Mutating an antibody Fv against a reactive intermediate/imine deaminase

The starting design was an antibody Fv set against one face of a reactive intermediate/imine deaminase. All structures here were modelled, and every verdict on binding came from computation rather than measurement.

Target: MSRKIVQSEQMPKPVGHYSHAIISNGFVFTSGQLPIVPKSGKIEASDFGGQLRQVLDNLKTVLEASGSDLSKIVKVTVFLIDLNKFTMLNQVFTEYFPKEPAARSAIQVSRLPLGSLVEIEAVATLEN

Starting design: VH: EVKLVESGGGLVKPGGSLKLSCAASGFTLGYSITSWVRQTPEKRLEWVVSIDNEAFISYLDSVKGRFTVSRDNARNILYLQMTSLRSEDTAMYFCARLSFGAGKDGERTMVWGAGTSVTVSS VL: DVLMTQTPLSLPVSLGDQASISCRSSQTLTEGGDYNYLDWFLQKPGQSPKLLIYKGSKRASGVPDRFSGSGSGTDFTLKISRVEAEDLGVYYCFQTVNDPFTFGGGTKLEIK

Structure prediction before any mutation:
């Protein structure tokens, strides 16, 4: 089994014992991305829409550091506090994924780390 | 061009059932957010139900359990099955498509059909 | 659900007057640091509603510049600088910040 840990100065530092992404068998597996602004290390947006955009930007950074990108995602999982934001989730996803969207799950949860309103993890391919 | 054509309205007695259809053209239902919006005789607009590309469905509370939205993606038709109809369901029923546009600069549009009339009366 | 309250319910005007319509929401409609999830529609007699203003202040394609939208948070205003006969009808505000989406109760713009 071969695994490669992805590291980049462009990513926020992990807040615990985990890797931001692992490459294995032609796929990238990311950890759940939080709405942390990389430069400040803090959650700066206070609303769902702002946090969602920051999470997607962080996911983009992790995937690009892994040799992939948002268009190569095959599966995305969204954890959110309030499912009444589902249509706004879709509005923002259309902005970030304007073409054929990946397989997606979206689940309402009781709490997320650091008081986050949204967290997203993804599996992406490295294939062209 | 985007077009929405509603049909299936009519007069029905309280407790009855009716199925509305919306034939869509110029876009694919399965990749869009589409909805039924009704206008009461008092001219109030109510968002009755929406369904998106992942079949997330959001209903107006007063119709939950009585109305069911569905779509036939192959024929590009949106349906509204209404049961246990009440006099307060009397309205013009519109089919509508929301577009949020691509990217940050995408222009929002909302296209409405002409509507189909539903009257619930003894 | 987000409650949308419009005032006034009826707004009689003379042609050429300025008109102002208010929409107040039970929750903020501003998210993402810069977006107001508030739209304005006009329904002319015998027609389906048509989008006038989106994102609180942006005019939809083909809408004259005498229409302007302003506001943020829970308070939004639609203004018509010089009312014309084609502007008569019912105006609705509409929120897309939370499911289910909701409309204001409507404001009928009519001739004195």
């Amino acid at each position: 089994m071969s695994r490669k840990i992805v590291q980049s100065e462009q990513m926020p530092k992990p807040v615990g014992h985990y890797s931001h992404a692992i490459i294995s068998n032609g796929f990238v597996f990311t950890s759940g991305q939080l709405p942390i602004v990389p430069k400040s290390g803090k959650i700066e947006a206070s609303d769902f829409g702002g946090q969602l955009r920051q999470v997607l930007d962080n996911l983009k950074t992790v995937l690009e550091a892994s040799g992939s990108d948002l268009s190569k995602i095959v599966k995305v999982t969204v954890f959110l506090i309030d499912l009444n934001k589902f249509t706004m989730l879709n509005q923002v996803f259309t902005e970030y994924f304007p073409k054929e969207p990946a397989a997606r799950s979206a689940i309402q949860v009781s709490r997320l780390p650091l008081g986050s309103l949204v967290e997203i993890e993804a599996v992406a391919t490295l294939e062209n | 061009e985007v077009k929405l054509v509603e049909s299936g309205g009519g007069l029905v007695k309280p407790g009855g059932s009716l199925k509305l259809s919306c034939a869509a053209s110029g876009f694919t239902l399965g990749y869009s957010i589409t909805s039924w919006v009704r206008q009461t005789p008092e001219k109030r607009l109510e968002w009755v139900v929406s369904i998106d590309n992942e079949a997330f469905i959001s209903y107006l509370d007063s119709v939950k359990g009585r109305f069911t939205v569905s779509r036939d993606n192959a024929r590009n038709i949106l349906y509204l099955q209404m049961t246990s109809l009440r006099s307060e369901d009397t309205a013009m029923y519109f089919c509508a498509r929301l577009s949020f546009g691509a990217g940050k600069d995408g222009e929002r549009t909302m296209v409405w059909g002409a509507g189909t009339s539903v009257t619930v009366s003894s | 659900d987000v409650l949308m309250t419009q005032t006034p319910l009826s707004l009689p005007v003379s042609l050429g007057d300025q008109a102002s319509i208010s929409c107040r929401s039970s929750q903020t409609l501003t998210e993402g640091g810069d977006y107001n999830y508030l739209d304005w529609f006009l329904q002319k007699p015998g027609q389906s509603p048509k989008l006038l203003i989106y994102k609180g202040s942006k005019r939809a394609s083909g809408v004259p510049d005498r229409f302007s939208g302003s506001g943020s948070g829970t308070d939004f205003t639609l203004k018509i600088s010089r009312v014309e006969a084609e502007d008569l009808g019912v105006y609705y505000c509409f929120q897309t910040v939370n499911d289910p989406f909701t409309f204001g109760g409507g404001t009928k713009l009519e001739i004195k």

With each chain numbered sequentially, heavy-chain CDR2 lay against the target's Leu83, Phe86, Asn90 and Arg104. Both CDR3 loops met the helix bearing Thr87, and light-chain CDR3 also reached the preceding loop at Asn84 and Lys85. Light-chain CDR1 covered the target's Asp47, Arg53 and Met88.

1. Heavy-chain phenylalanine 56 to alanine, with light-chain aspartate 99 to serine, ranked far lower than the starting design. Phe56 had rested on the target's Leu83 and Phe86, while Asp99 had hydrogen-bonded to Asn84 and Thr87. The variant could not be placed reliably, perhaps because alanine left that hydrophobic patch uncovered.

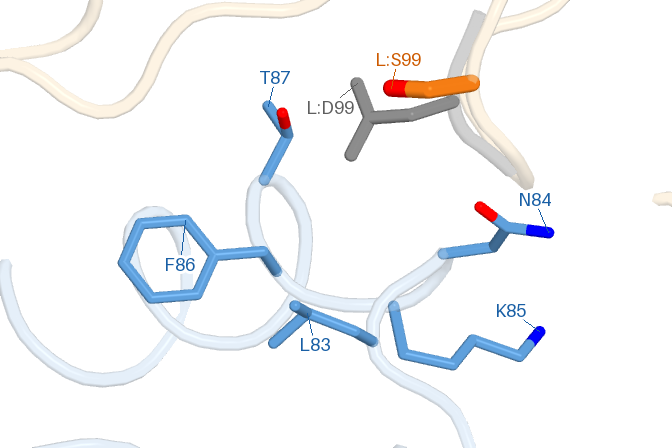
Light-chain aspartate 99 to serine, overlaid on the earlier pose near target Asn84 and Thr87, with the old side chain gray, the new orange and the target blue. Only one of the repeated predictions is pictured each time, with dashes for its possible hydrogen bonds; the description keeps to bonds found in a majority of the models.

2. Heavy-chain asparagine 53 to tyrosine and glycine 101 to serine, with light-chain asparagine 98 to histidine, were predicted to weaken binding greatly. Asn53 had only grazed the target's Asn90, Gly101 had no stable contact, and Asn98 had hydrogen-bonded to Lys85. No dependable pose emerged to single out a cause.

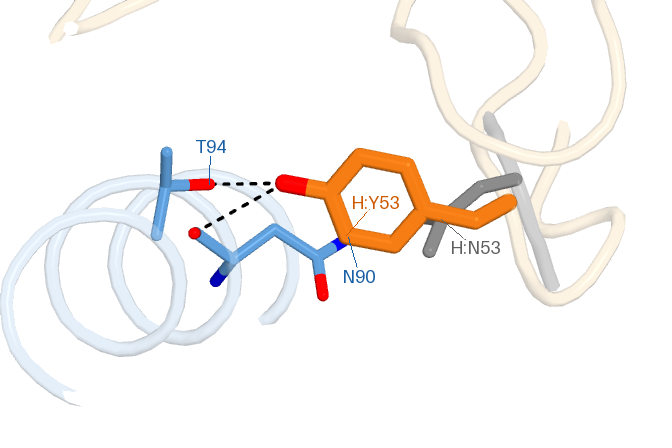
Heavy-chain asparagine 53 to tyrosine, beside target Asn90 and Thr94.

3. Heavy-chain phenylalanine 56 to glutamine and arginine 108 to leucine, plus light-chain aspartate 99 to lysine, made a much poorer predicted binder. Its placement was uncertain. Arg108 had hardly reached the target's Gln91, so likelier causes were losing the ring on Phe86 or adding positive charge near Lys85.

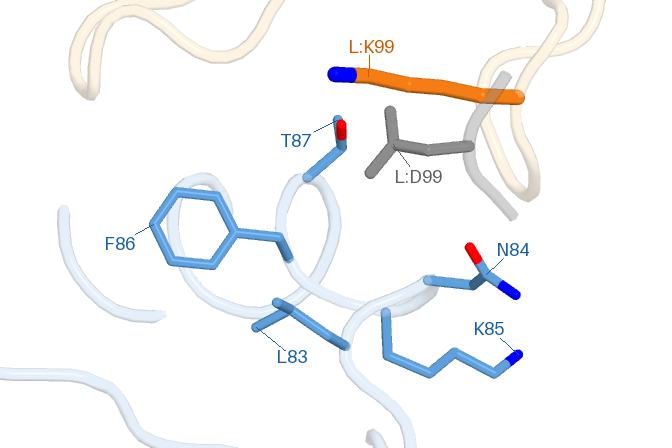
Light-chain aspartate 99 to lysine, beside target Asn84, Lys85 and Thr87.

4. Heavy-chain aspartate 52 to glutamate and glutamate 54 to aspartate, with light-chain aspartate 99 to threonine, ranked higher and became the working design. The longer Glu52 kept its contacts with the target's Phe86 and Asn90 and added a hydrogen bond to Thr87. Thr99 gave up Thr87 but bonded to Asn84, while the shorter Asp54 lost the salt bridge to Arg104. Heavy-chain CDR3 also gained contacts with Thr94 and Glu95, so no single mutation could take the credit.

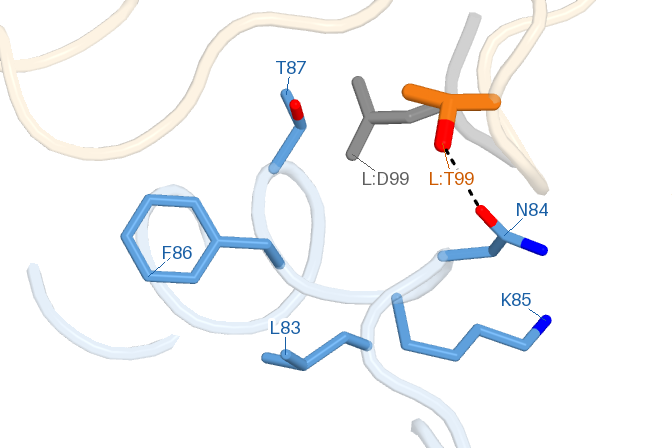
Light-chain aspartate 99 to threonine, beside target Asn84 and Thr87.

5. With heavy-chain isoleucine 33 to asparagine, heavy-chain glycine 101 to valine and light-chain valine 97 to tryptophan, the variant was predicted to bind far more weakly. Ile33 had been marginal, but Gly101 had made a backbone bond to the target's Thr94, and Val97 had bonded likewise to Lys85 while touching Met88. Larger side chains may have crowded these close approaches, though the pose was unresolved.

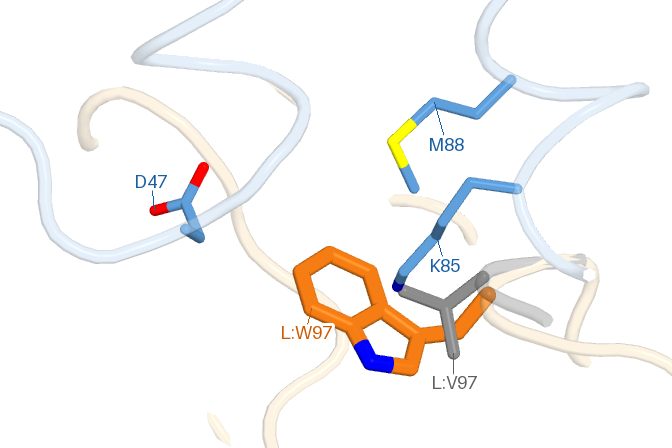
Light-chain valine 97 to tryptophan, beside target Lys85 and Met88.

6. Heavy-chain phenylalanine 100 to lysine and glycine 103 to tyrosine, with light-chain glycine 32 to aspartate, ranked much lower. Phe100 had lain on the target's Thr87 and Gln91, and the glycines had made backbone bonds to Thr94 and Asp47, respectively. No convincing complex was modelled; repulsion between the new aspartate and Asp47 was one possibility.

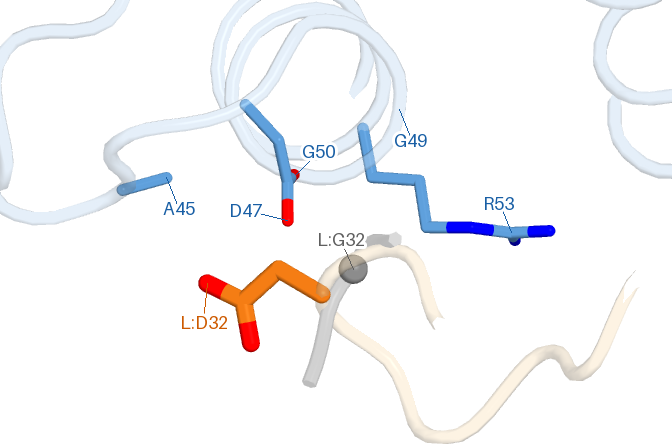
Light-chain glycine 32 to aspartate, beside target Asp47 and Arg53.

7. Heavy-chain glutamate 52 to isoleucine, with light-chain glutamate 31 to arginine and valine 97 to glutamine, sharply weakened predicted binding. The pose was uncertain, but isoleucine could not replace Glu52's hydrogen bonds. Glu31, though close to the target's like-charged Asp47, had formed a salt bridge with Lys85 and bonded to the Gly49 backbone, a role poorly suited to arginine.

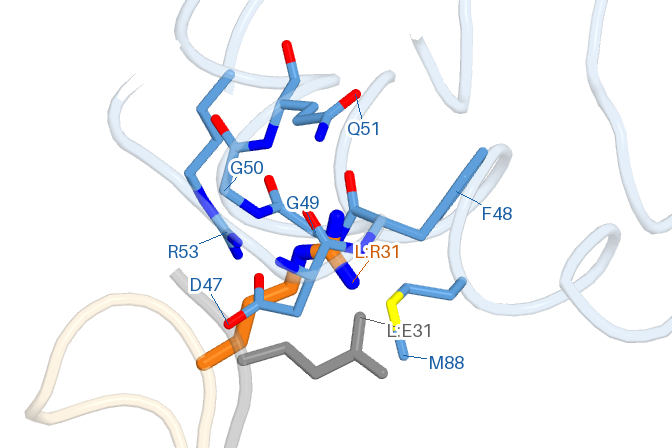
Light-chain glutamate 31 to arginine, overlaid on the earlier pose near target Asp47, Gly49 and Met88.

8. Heavy-chain phenylalanine 56 to alanine and alanine 102 to leucine, plus light-chain glycine 32 to phenylalanine, gave a far poorer predicted binder, with no trustworthy pose. Ala102 had only brushed the target's Thr94 and Pro98. Removing the ring from Phe86, or adding bulk where Gly32 met Asp47, seemed more likely to matter.

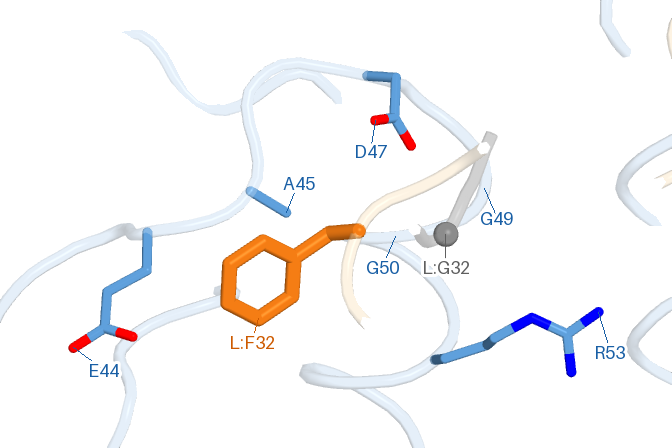
Light-chain glycine 32 to phenylalanine, beside target Asp47, Gly49 and Arg53.

9. Light-chain valine 97 to glutamate and asparagine 98 to glutamate ranked far below the working design. Both original residues had bonded to the target's Lys85, which might seem to invite acids. However, Val97 had also touched the hydrophobic Met88, and the target's Asp82 lay nearby. Without a reliable pose, these explanations remained tentative.

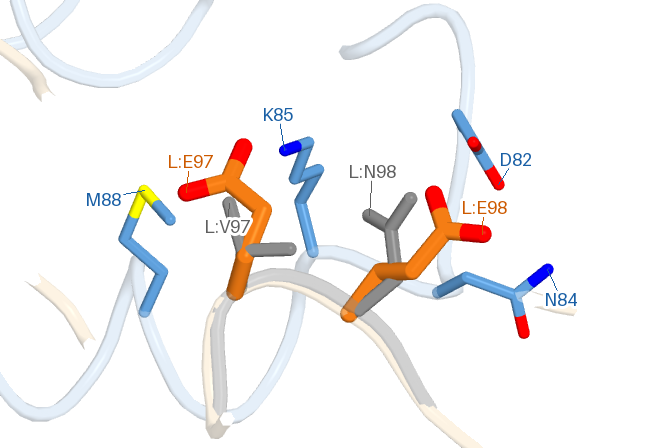
Light-chain valine 97 and asparagine 98 to glutamate, overlaid on the earlier pose near target Asp82, Lys85 and Met88.

10. Light-chain tyrosine 37 to lysine and phenylalanine 101 to aspartate were predicted to weaken binding severely. Tyr37 had covered the target's Met88 and hydrogen-bonded to Gln91, while Phe101 had sat against Thr87. Charges probably suited this uncharged stretch of helix poorly, and the variant found no clear placement.

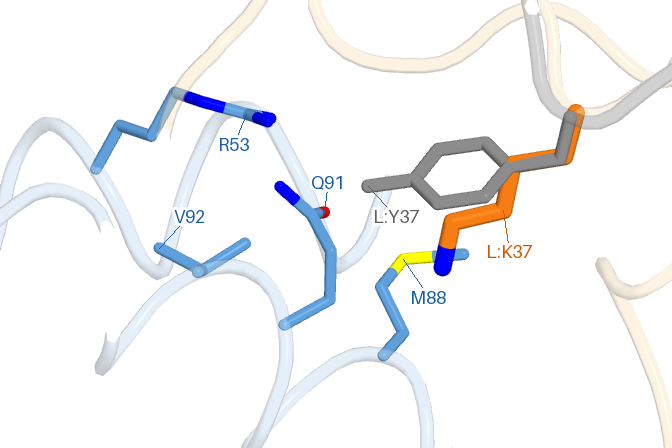
Light-chain tyrosine 37 to lysine, overlaid on the earlier pose near target Met88 and Gln91.

11. Heavy-chain leucine 29 to arginine and arginine 108 to glutamine, with light-chain lysine 58 to asparagine, were predicted to strengthen binding, and all were kept. None of these positions held a lasting target contact before or after. Heavy-chain Tyr31 gained the target's Asn90, while heavy-chain CDR3 lost contacts with Thr94 and Glu95. These shifts did not clearly explain the gain.

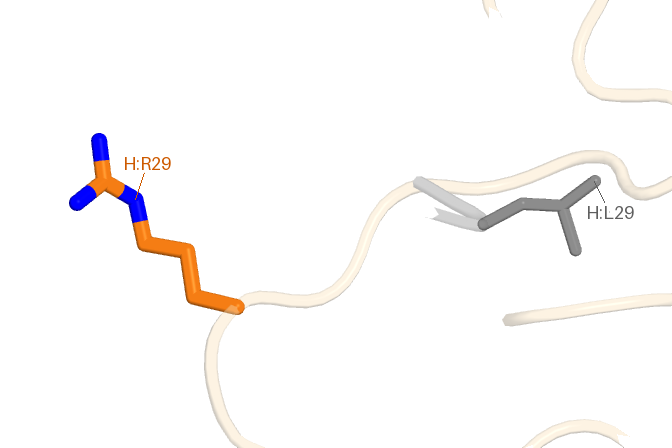
Heavy-chain leucine 29 to arginine, with the old binder overlaid on the new pose and no target residue close enough to draw.

12. Heavy-chain phenylalanine 100 to valine, with light-chain phenylalanine 101 to asparagine, ranked far lower. Both rings had pressed against the target's Thr87, the heavy-chain one also reaching Gln91. Shrinking both may have left too little cover on the helix, though no firm pose confirmed this.

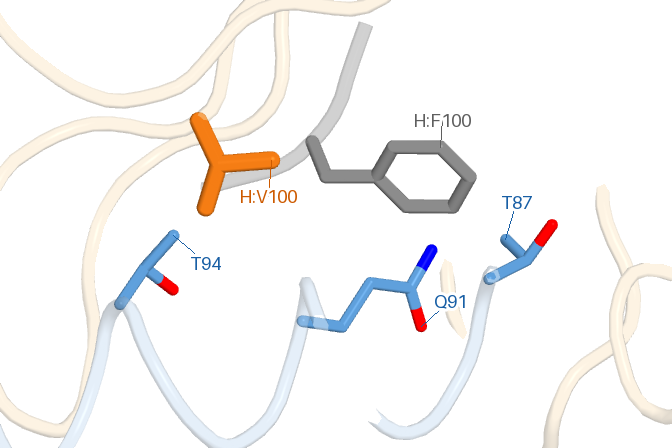
Heavy-chain phenylalanine 100 to valine, beside target Thr87 and Gln91.

13. After light-chain glutamate 31 to isoleucine and tyrosine 35 to glutamate, the variant was predicted to bind much more weakly and could not be positioned with confidence. Isoleucine could not form Glu31's salt bridge to the target's Lys85. Tyr35 had both lain against and hydrogen-bonded to Arg53, and an opposite charge there did not rescue the pair.

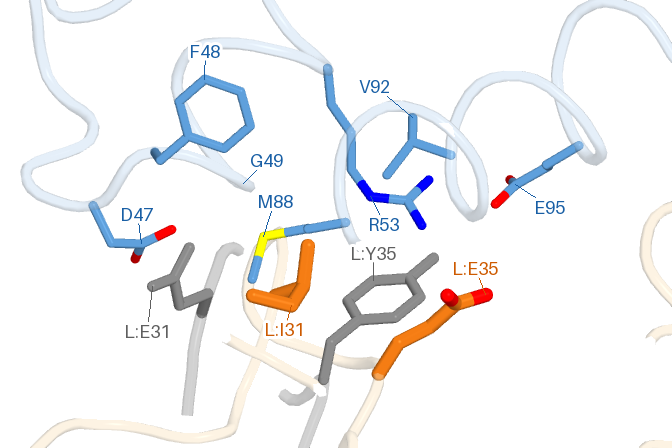
Light-chain glutamate 31 to isoleucine and tyrosine 35 to glutamate, beside target Asp47, Arg53 and Met88.

14. Light-chain tyrosine 35 to lysine and asparagine 98 to aspartate made a poorer predicted binder. Lys35 still touched the target's Arg53 but lost the hydrogen bond. Asp98 lost Lys85 and sat near the like-charged Asp82. Heavy-chain Phe100 also left Thr87, and new heavy-chain contacts with Thr94 and Pro98 apparently did not compensate.

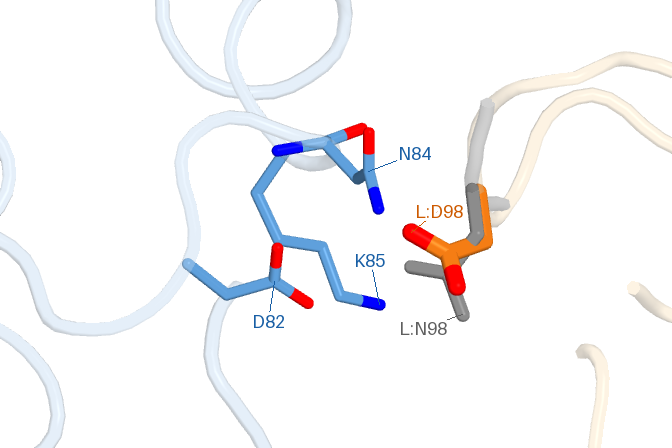
Light-chain asparagine 98 to aspartate, beside target Asp82, Asn84 and Lys85.

15. Heavy-chain phenylalanine 100 to leucine, with light-chain tyrosine 35 to serine and valine 97 to tyrosine, ranked much lower and gave no credible pose. Leucine offered the target's helix a smaller hydrophobic group, serine removed the ring from Arg53, and tyrosine may have overfilled Val97's place against Met88. Their effects could not be separated.

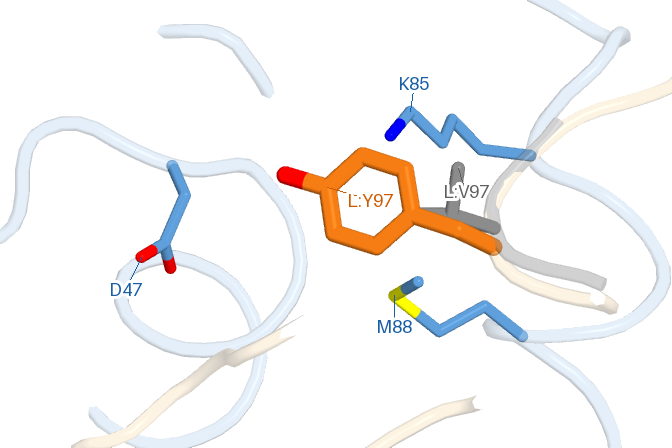
Light-chain valine 97 to tyrosine, beside target Lys85 and Met88.

16. Heavy-chain alanine 55 to glycine and threonine 109 to glutamine were predicted to tighten binding and entered the working design. Neither position steadily contacted the target, before or after. However, neighboring Asp54 now met the target's Phe86 and formed a salt bridge with Arg104, perhaps helped by glycine's flexibility. Heavy-chain Tyr31 gained Thr94, while light-chain Asn98 lost its hydrogen bond to Lys85.

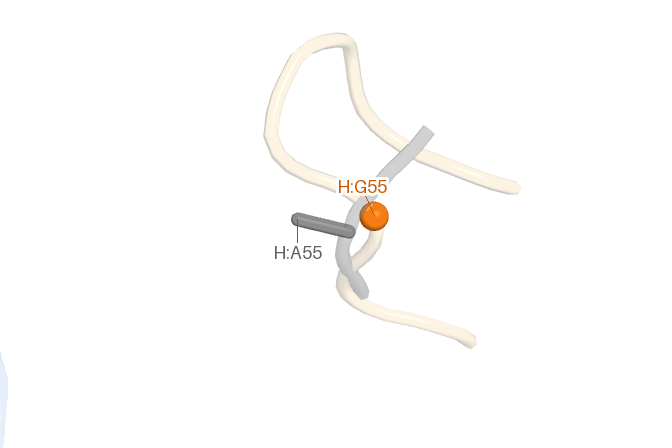
Heavy-chain alanine 55 to glycine, with no target residue close enough to draw.

17. Heavy-chain phenylalanine 100 to leucine, with light-chain asparagine 98 to glutamine, produced a better predicted binder and was retained. Leu100 kept the target's Gln91 but released Thr87, and Gln98 lay against Asn84 and Lys85 as asparagine had. The gain may have arisen nearby, where heavy-chain Tyr31 reached Gln91, Ala102 met Pro98 and Gly103 regained its backbone bond to Thr94. Leucine was thus tolerated here, hinting that variant 15 had suffered from its light-chain mutations.

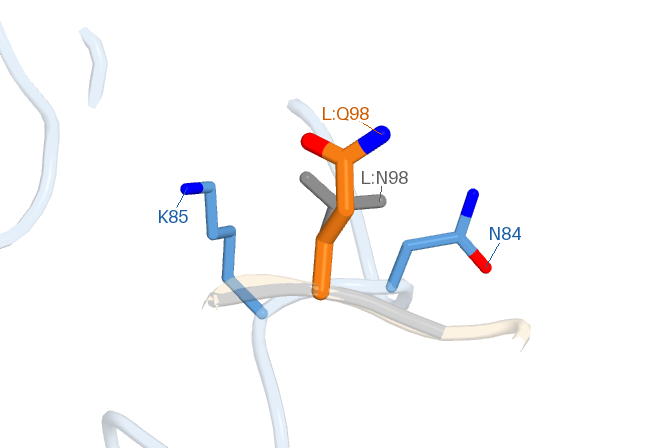
Light-chain asparagine 98 to glutamine, beside target Asn84 and Lys85.

Combining the mutations of variants 4, 11, 16 and 17, the best design ranked far above the start and had a confidently modelled interface.

Final design: VH: EVKLVESGGGLVKPGGSLKLSCAASGFTRGYSITSWVRQTPEKRLEWVVSIENDGFISYLDSVKGRFTVSRDNARNILYLQMTSLRSEDTAMYFCARLSLGAGKDGEQQMVWGAGTSVTVSS VL: DVLMTQTPLSLPVSLGDQASISCRSSQTLTEGGDYNYLDWFLQKPGQSPKLLIYKGSNRASGVPDRFSGSGSGTDFTLKISRVEAEDLGVYYCFQTVQTPFTFGGGTKLEIK

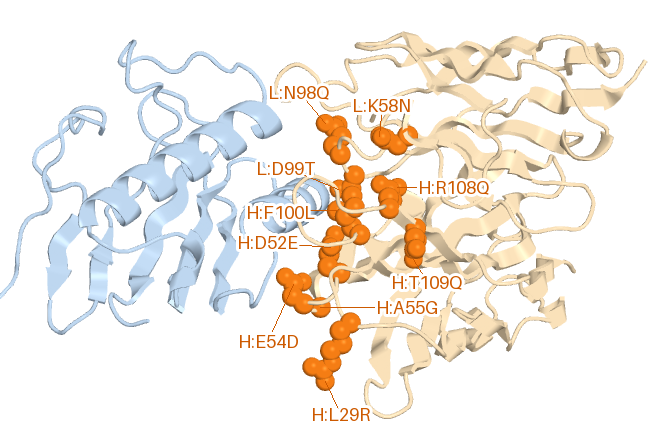
The final complex, with the target pale blue, the binder pale orange and side chains differing from the start as orange spheres.

The predictions favored hydrophobic cover along the target's Phe86–Thr94 helix, with polar bonds around it. On the heavy chain, that meant Phe56 on Leu83 and Phe86, Leu100 on Gln91, Tyr31 along the helix, Glu52 bonding to Thr87 and Asn90, and Asp54 pairing with Arg104. On the light chain, it meant aromatic residues at 35, 37 and 101 against Arg53, Met88 and Thr87, compact Val97 on Met88, Glu31 pairing with Lys85, and neutral polar Gln98 and Thr99 beside Asn84.

The predictions disfavored variants that removed those rings, put an acid near the target's Asp82, replaced light-chain Val97, or added side chains at light-chain Gly32 or heavy-chain Gly101 and Gly103. Because mutations always came in groups, each preference remained an inference.